Substitutions in a nanobody against a Flavobacterium NTF2 family protein

The target is a nuclear transport factor 2 family protein from Flavobacterium, possibly a single domain of it.

Target sequence: MKIIIKFRFPMSNTIPRTHQDVILQAEIELLKALTNNDKELLEKVIHEDIVYTNENGETFIGRNKLQINDMKVMNITFLEILEREINIFNNVAIVNTLEKRDGTFLGIAFKANYRVTRTWKFYGKRWLLIAASTVLI

Starting nanobody, 119 residues: QVKLEESGGGLVQAGRSLRLSCAASEHTFSASYMGWFRQAPGKERESVAVIRRVRDIPSYADSVKGRFTISRDNAKKTLYLQMNSLKPEDTAVYYCAALKGYSYDGISWGQGTQVTVSS

Predicted complex (target, then binder):
């Protein structure tokens, strides 16, 4: 599995460096879980009330509405981060990435680039993913 | 009204071409993904080609890449499969499919159209 990360930090001096490192680790953990189809890890990092809008403009509300592990439909086997920007607003972080995703869709090999915005919120011990939107490039 | 209806199948000689059509209702045609599957006697149904509604990006099984072309006509709400350089191994019932949501069990299927390629 290959993850190539390019950082872009906010211009503000008030953002703690440790928050940026924690968000990066949360992002790495999420992306590894996606490519490993690790259902248990995904449930630990994704908030139960997540709002997700997919590449087709369809919105799903709730972790139980995500079918991220129906491998007959979608199986992501490789994910590369081409660009990443992290913006932290107190206990909320907004991450924007350009991602290359490889895998199978309905049994057919695919490769595609996505612009992704992810919203993380701190809940005392852990940052949880509360929103994501994906645009096919 | 029928949600997906295939047409254009038949008997063709190897090396020739055939064009399949799939008429869809407006609701079904708005599905995020549409595609063609095929099933030969005694075999499991397999994906042939899939097209994403967003930007009509096609993807093909290796066995048909370079020979088959999937496309859509938005005005006619019709999905197409242009099959060139047909081989006897392409003989199957071809099904139009639309994926509503992300579950395999949520795929809408057409009735199928027979394609037979004679040597």
């Amino acid at each position: 599995m290959k993850i190539i990360i390019k950082f872009r930090f906010p211009m503000s001096n008030t953002i703690p460096r440790t928050h940026q490192d924690v968000i990066l680790q949360a992002e790495i953990e999420l992306l590894k879980a996606l490519t490993n189809n690790d259902k248990e890890l995904l449930e630990k990092v994704i908030h139960e009330d997540i709002v997700y809008t997919n590449e087709n403009g369809e919105t799903f509300i709730g972790r139980n509405k995500l079918q991220i592990n129906d491998m007959k439909v979608m199986n992501i086997t490789f994910l590369e981060i081409l660009e990443r920007e992290i913006n932290i607003f107190n206990n909320v972080a907004i991450v924007n990435t350009l991602e290359k995703r490889d895998g199978t869709f309905l049994g057919i090999a695919f490769k595609a680039n996505y612009r992704v915005t992810r919203t993380w919120k701190f809940y005392g011990k852990r940052w949880l993913l509360i929103a994501a939107s994906t645009v096919l490039i | 009204q029928v949600k997906l209806e295939e047409s254009g199948g038949g008997l063709v000689q190897a090396g020739r071409s055939l064009r399949l059509s799939c008429a869809a209702s407006e609701h079904t045609f708005s599905a995020s993904y549409m595609g063609w599957f095929r099933q030969a006697p005694g075999k499991e149904r397999e994906s042939v080609a899939v097209i994403r509604r967003v930007r009509d990006i096609p993807s093909y099984a290796d066995s048909v890449k370079g020979r088959f072309t999937i496309s859509r006509d938005n005005a006619k709400k019709t999905l197409y499969l242009q099959m060139n350089s047909l081989k006897p191994e392409d003989t199957a019932v071809y099904y139009c499919a639309a994926l509503k949501g992300y579950s395999y069990d949520g795929i809408s299927w057409g009735q199928g159209t027979q394609v037979t390629v004679s040597s």

The target's site combines a polar stretch around Glu55, Asn56 and Glu58, the segment from Lys65 to Val73, and a hydrophobic patch of Phe105, Leu106 and Ile108. Numbering runs sequentially along each chain and follows no antibody scheme. All structures and binding outcomes here are computed, not measured. Each design is made from the working design, the best so far, and compared with it.

I57V shortens a CDR2 residue that only grazes the target's Leu136. The score is essentially unchanged. Val57 has no steady contact, suggesting that this edge contributes little, and Ile57 stays.

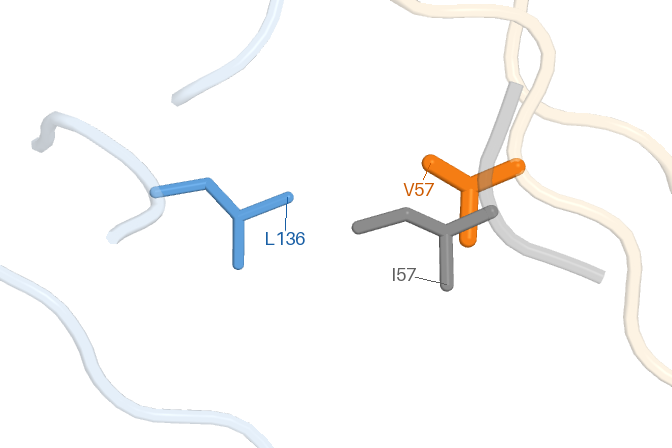
I57V beside the target's Leu136, with the old side chain gray, the new one orange and target residues blue. The close-ups each come from a single predicted structure, whose polar contacts are dashed; the description keeps to bonds found in a majority of the models.

Y33V replaces a CDR1 tyrosine that hydrogen bonds to the target's Glu55 and rests against Phe105. It is predicted to improve binding and becomes the working design. Val33 keeps the Phe105 contact, while the binder's Arg52 now reaches Asn56 and Phe105, and its Tyr102 leaves Asn54 and Phe60. The smaller side chain probably lets its neighbors settle more favorably.

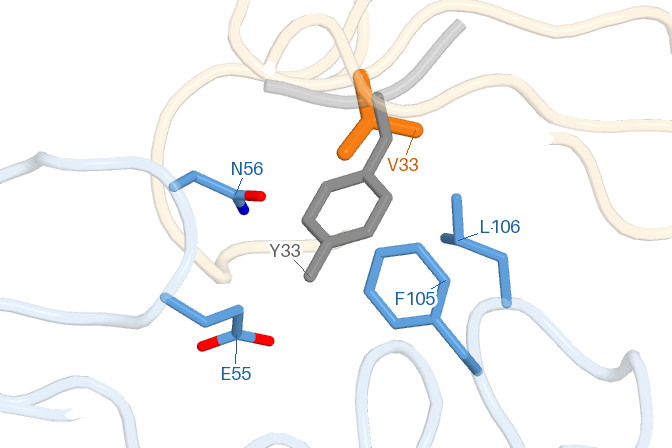
Y33V with the target's Glu55, Asn56, Phe105 and Leu106.

S32D+R52Q+S103G changes all three CDRs. The binder's Ser32 hydrogen bonds to the target's Glu58, Arg52 forms a salt bridge with Glu55, and Ser103 brushes Gln67, Asp70 and Val73. This design scores far below the working design and is dropped. The pose shifts, Asp32 and Gly103 have no steady contacts, and Gln52 holds Asn56 and Phe105 without the salt bridge. Adding negative charge and removing positive charge near two glutamates is a plausible cause, though no single substitution can be blamed.

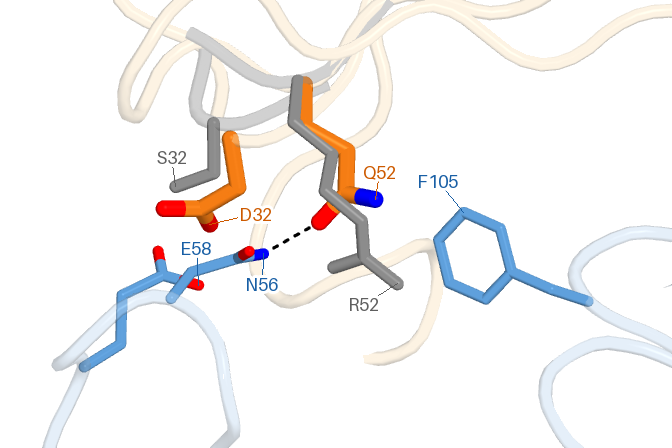
R52Q and S32D with the target's Asn56, Glu58 and Phe105, the old binder laid onto the new pose.

I107M alters a CDR3 residue at the fringe of the target's Leu106. Predicted binding is about the same, so Ile107 remains. Methionine packs against Leu106, but the binder's Tyr104 loses Val73, and the two effects may cancel.

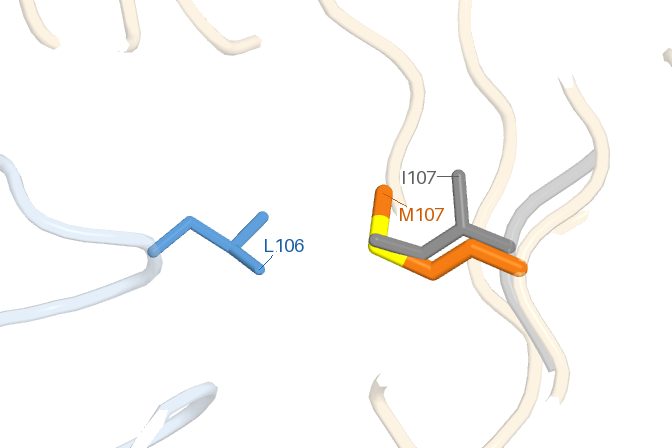
I107M beside the target's Leu106.

L99F enlarges a CDR3 residue that lies against the target's Leu106. The design is inferior by the score and is set aside. Phe99 still touches Leu106, but the binder's Arg52 trades Asn56 and Phe105 for Tyr114, and Ser32 packs less against Glu58. In this setting the ring seems to disturb other contacts without adding a partner of its own.

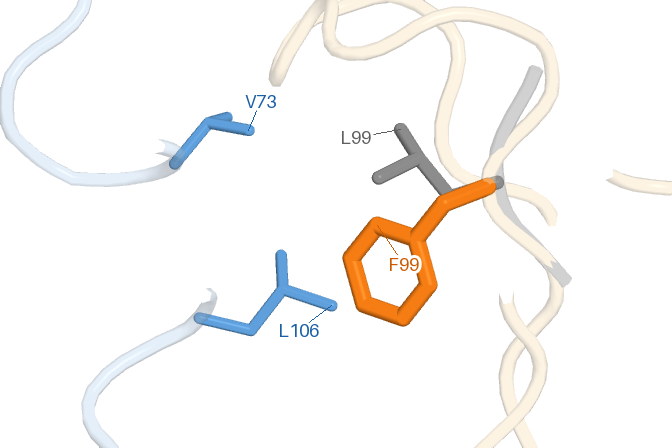
L99F with the target's Val73 and Leu106.

G101F adds a ring to a CDR3 glycine whose backbone hydrogen bonds to the target's Glu58. It is predicted to impair binding and is not kept. The backbone bond disappears, and Phe101 only skims Phe60 and Gln67. Glycine may allow a close approach or backbone shape that a bulky residue cannot.

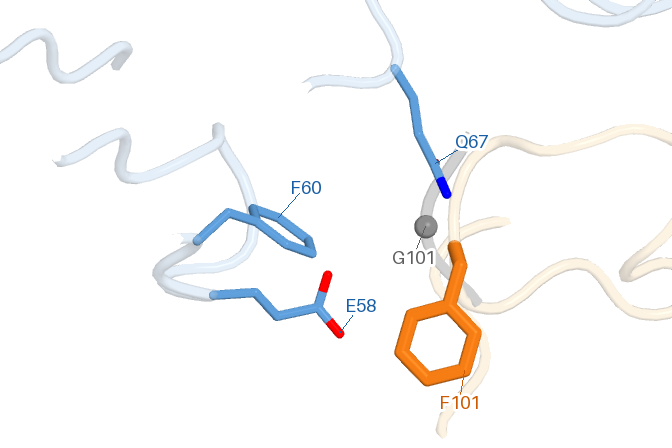
G101F with the target's Glu58, Phe60 and Gln67.

Y104K replaces a CDR3 tyrosine that packs against the target's Lys72 and Val73 and bonds through its backbone to Asp70. Predicted binding is greatly impaired, and Tyr104 stays. Lys104 has only glancing contact with Asp70 and Val73. The ring probably seats this part of the loop, whereas lysine offers less surface and brings a like charge toward Lys72.

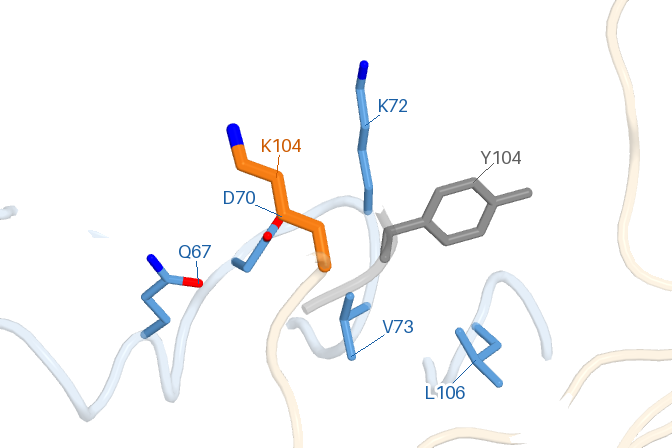
Y104K with the target's Gln67, Asp70, Lys72, Val73 and Leu106.

Y102N changes a CDR3 tyrosine that, in the working design, hydrogen bonds to the target's Glu55, bonds through its backbone to Gln67, and touches Val73 and Phe105. The two designs score about level, so the tyrosine is retained. Asn102 lies against Phe60, Lys65 and Gln67 and bonds to the Lys65 backbone, while the binder's Gly101 loses its bond to Glu58. The tyrosine's contacts appear replaceable.

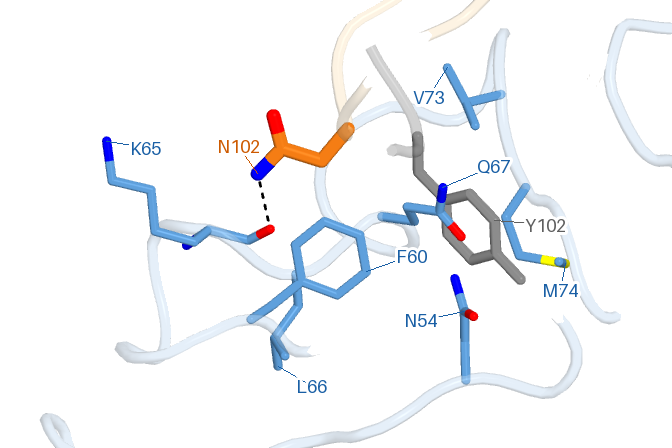
Y102N with target residues including Phe60, Lys65, Gln67 and Val73.

G101K puts a positive side chain on the glycine that bonds to the target's Glu58. It scores below the working design and is discarded. Lys101 forms no salt bridge, loses the backbone bond and hardly reaches Gln67. Two chemically different large residues give similar results, which points to a need for glycine's small size or flexibility.

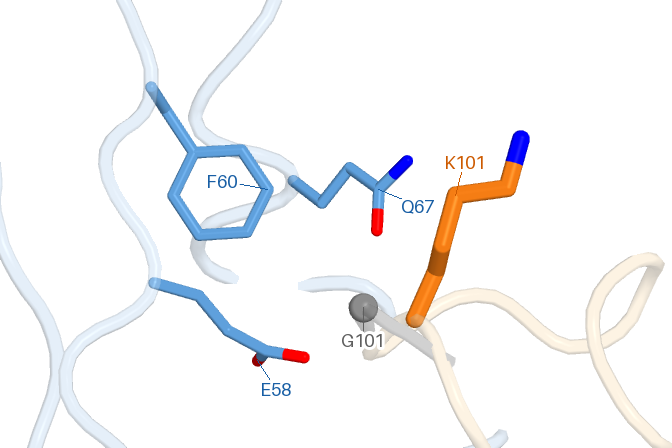
G101K with the target's Glu58, Phe60 and Gln67.

Y102A cuts the tyrosine that spans the target's Glu55, Gln67, Val73 and Phe105 down to a methyl group. This design is superior by the score and becomes the working design. Ala102 nestles against Phe60, Leu66 and Gln67, and the binder's Gly101 gains a backbone bond to Gln67, although a few packing contacts elsewhere are lost. Alanine may let the loop sit closer. Asparagine also reaches Phe60 but brings no gain, perhaps because it is larger and polar.

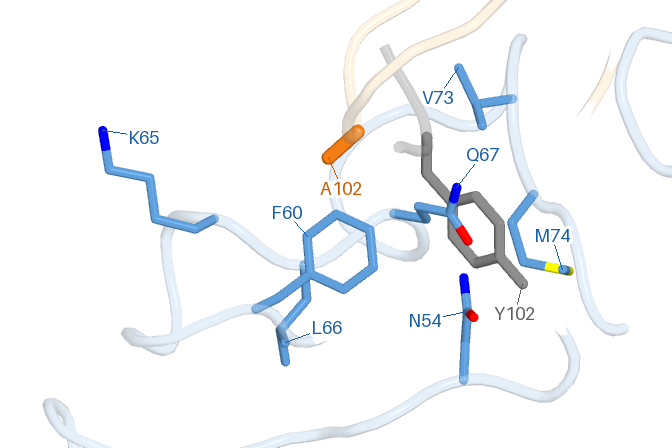
Y102A with target residues including Phe60, Leu66, Gln67 and Val73.

V50M lengthens a CDR2 residue that touches the target's Leu106 and Ile108. The score hardly moves, and Val50 is kept. Methionine meets the same two residues, so its extra length seems to add nothing.

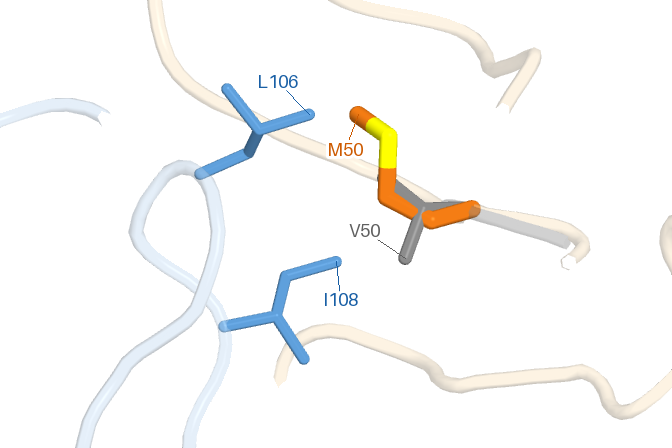
V50M with the target's Leu106 and Ile108.

R52H replaces the CDR2 arginine paired with the target's Glu55. It makes little difference to predicted binding and is not carried forward. His52 gives up the salt bridge but bonds to Asn56 and packs against Phe105. The binder's Val50, Val54 and Ile57 gain contacts, while Ser32 loses Glu58. The salt bridge is apparently dispensable when other contacts compensate.

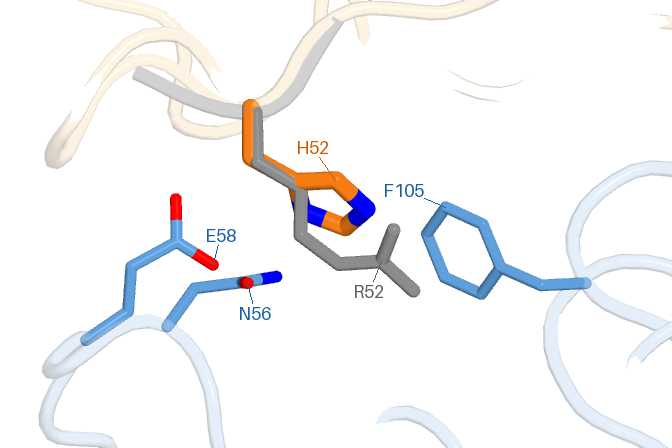
R52H with the target's Asn56, Glu58 and Phe105, the old binder laid onto the new pose.

R52Q+A102Y+I107M alters the arginine paired with the target's Glu55, the alanine against Phe60, Leu66 and Gln67, and the isoleucine near Leu106. The combination is predicted to impair binding, so the working design stands. Gln52 bonds only to Asn56, Met107 packs against Leu106, and Tyr102 returns to Glu55, Val73 and Phe105. The binder's Gly101 loses its bond to Gln67. Undoing Y102A probably contributes, but the substitutions are not separated here.

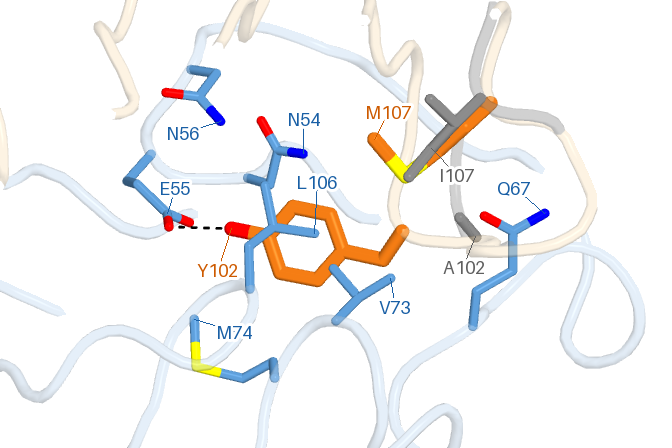
A102Y and I107M with target residues including Glu55, Gln67, Val73 and Leu106.

S32A+L99F+A102Y changes the serine bonded to the target's Glu58, the leucine on Leu106 and the alanine beside Phe60 and Gln67. The result is far inferior by the score and is dropped. Ala32 touches only Asn56, Phe99 stays on Leu106, and Tyr102 lies against Asn54, Val73 and Phe105. The binder's Gly101 again loses Gln67. Two added rings may crowd CDR3, and the serine's hydrogen bond is also gone.

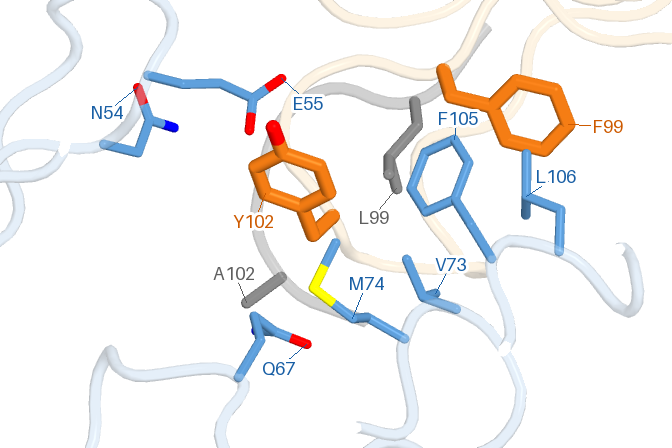
A102Y and L99F with target residues including Asn54, Val73, Phe105 and Leu106.

S32A+L99F+K100S changes the same serine and leucine, along with a CDR3 lysine in marginal contact with the target's Glu58. It scores above the working design and takes its place. Ala32 packs against Glu58, Phe99 spans Val73 and Leu106, and the binder's Arg52 regains Phe105. Ser100 remains marginal, so its contacts do not explain the gain. Since Phe99 fares poorly in both designs that pair it with Lys100 and Tyr102, smaller neighbors may let it fit, but no substitution can be credited alone.

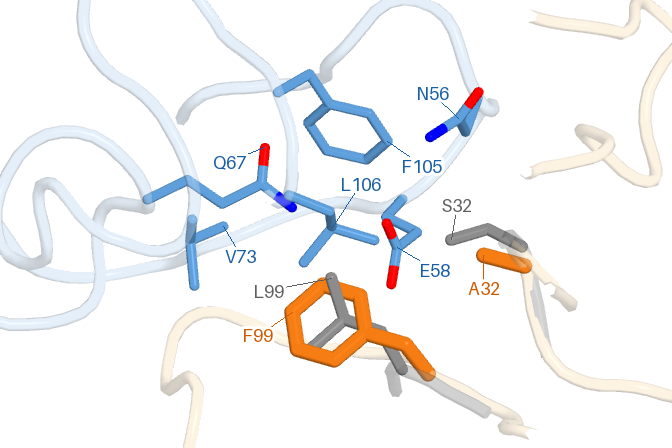
L99F and S32A with target residues including Glu58, Val73, Phe105 and Leu106.

This design, S32A+Y33V+L99F+K100S+Y102A relative to the start, is the best overall. It scores far above the starting nanobody, and its interface is predicted with confidence.

Final sequence: QVKLEESGGGLVQAGRSLRLSCAASEHTFSAAVMGWFRQAPGKERESVAVIRRVRDIPSYADSVKGRFTISRDNAKKTLYLQMNSLKPEDTAVYYCAAFSGASYDGISWGQGTQVTVSS

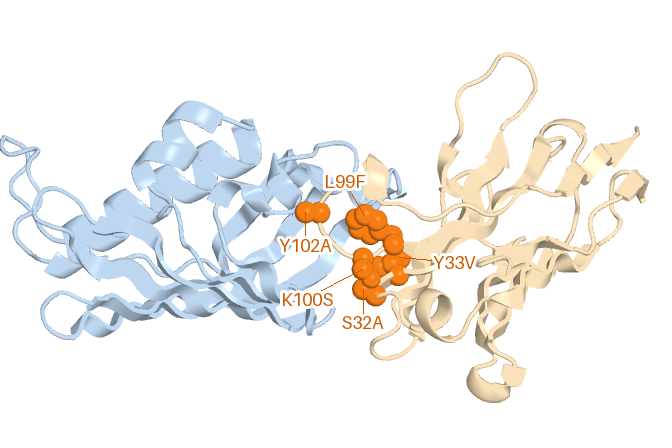
The final complex, with the target pale blue, the binder pale orange and side chains that differ from the start as orange spheres.

The predictions favor a compact CDR3 that presents its backbone to the target. The binder's Gly101 bonds to Glu58 and Gln67, a small nonpolar residue at 102 fits against Phe60, and Tyr104 lays its ring against Lys72 while its backbone bonds to Asp70. The target's hydrophobic patch suits modest side chains, with Val33 on Phe105 and Val50 on Ile108, while framework Ser47 bonds to the Leu106 backbone. Phenylalanine at 99 is favored only in the company of Ala32, Ser100 and Ala102. At 52, arginine engages Glu55 and Asn56, and histidine does about as well. The predictions argue against large residues at 101, lysine at 104 and tyrosine at 33 or 102, and less firmly against making the binder more negative near the target's Glu55 and Glu58.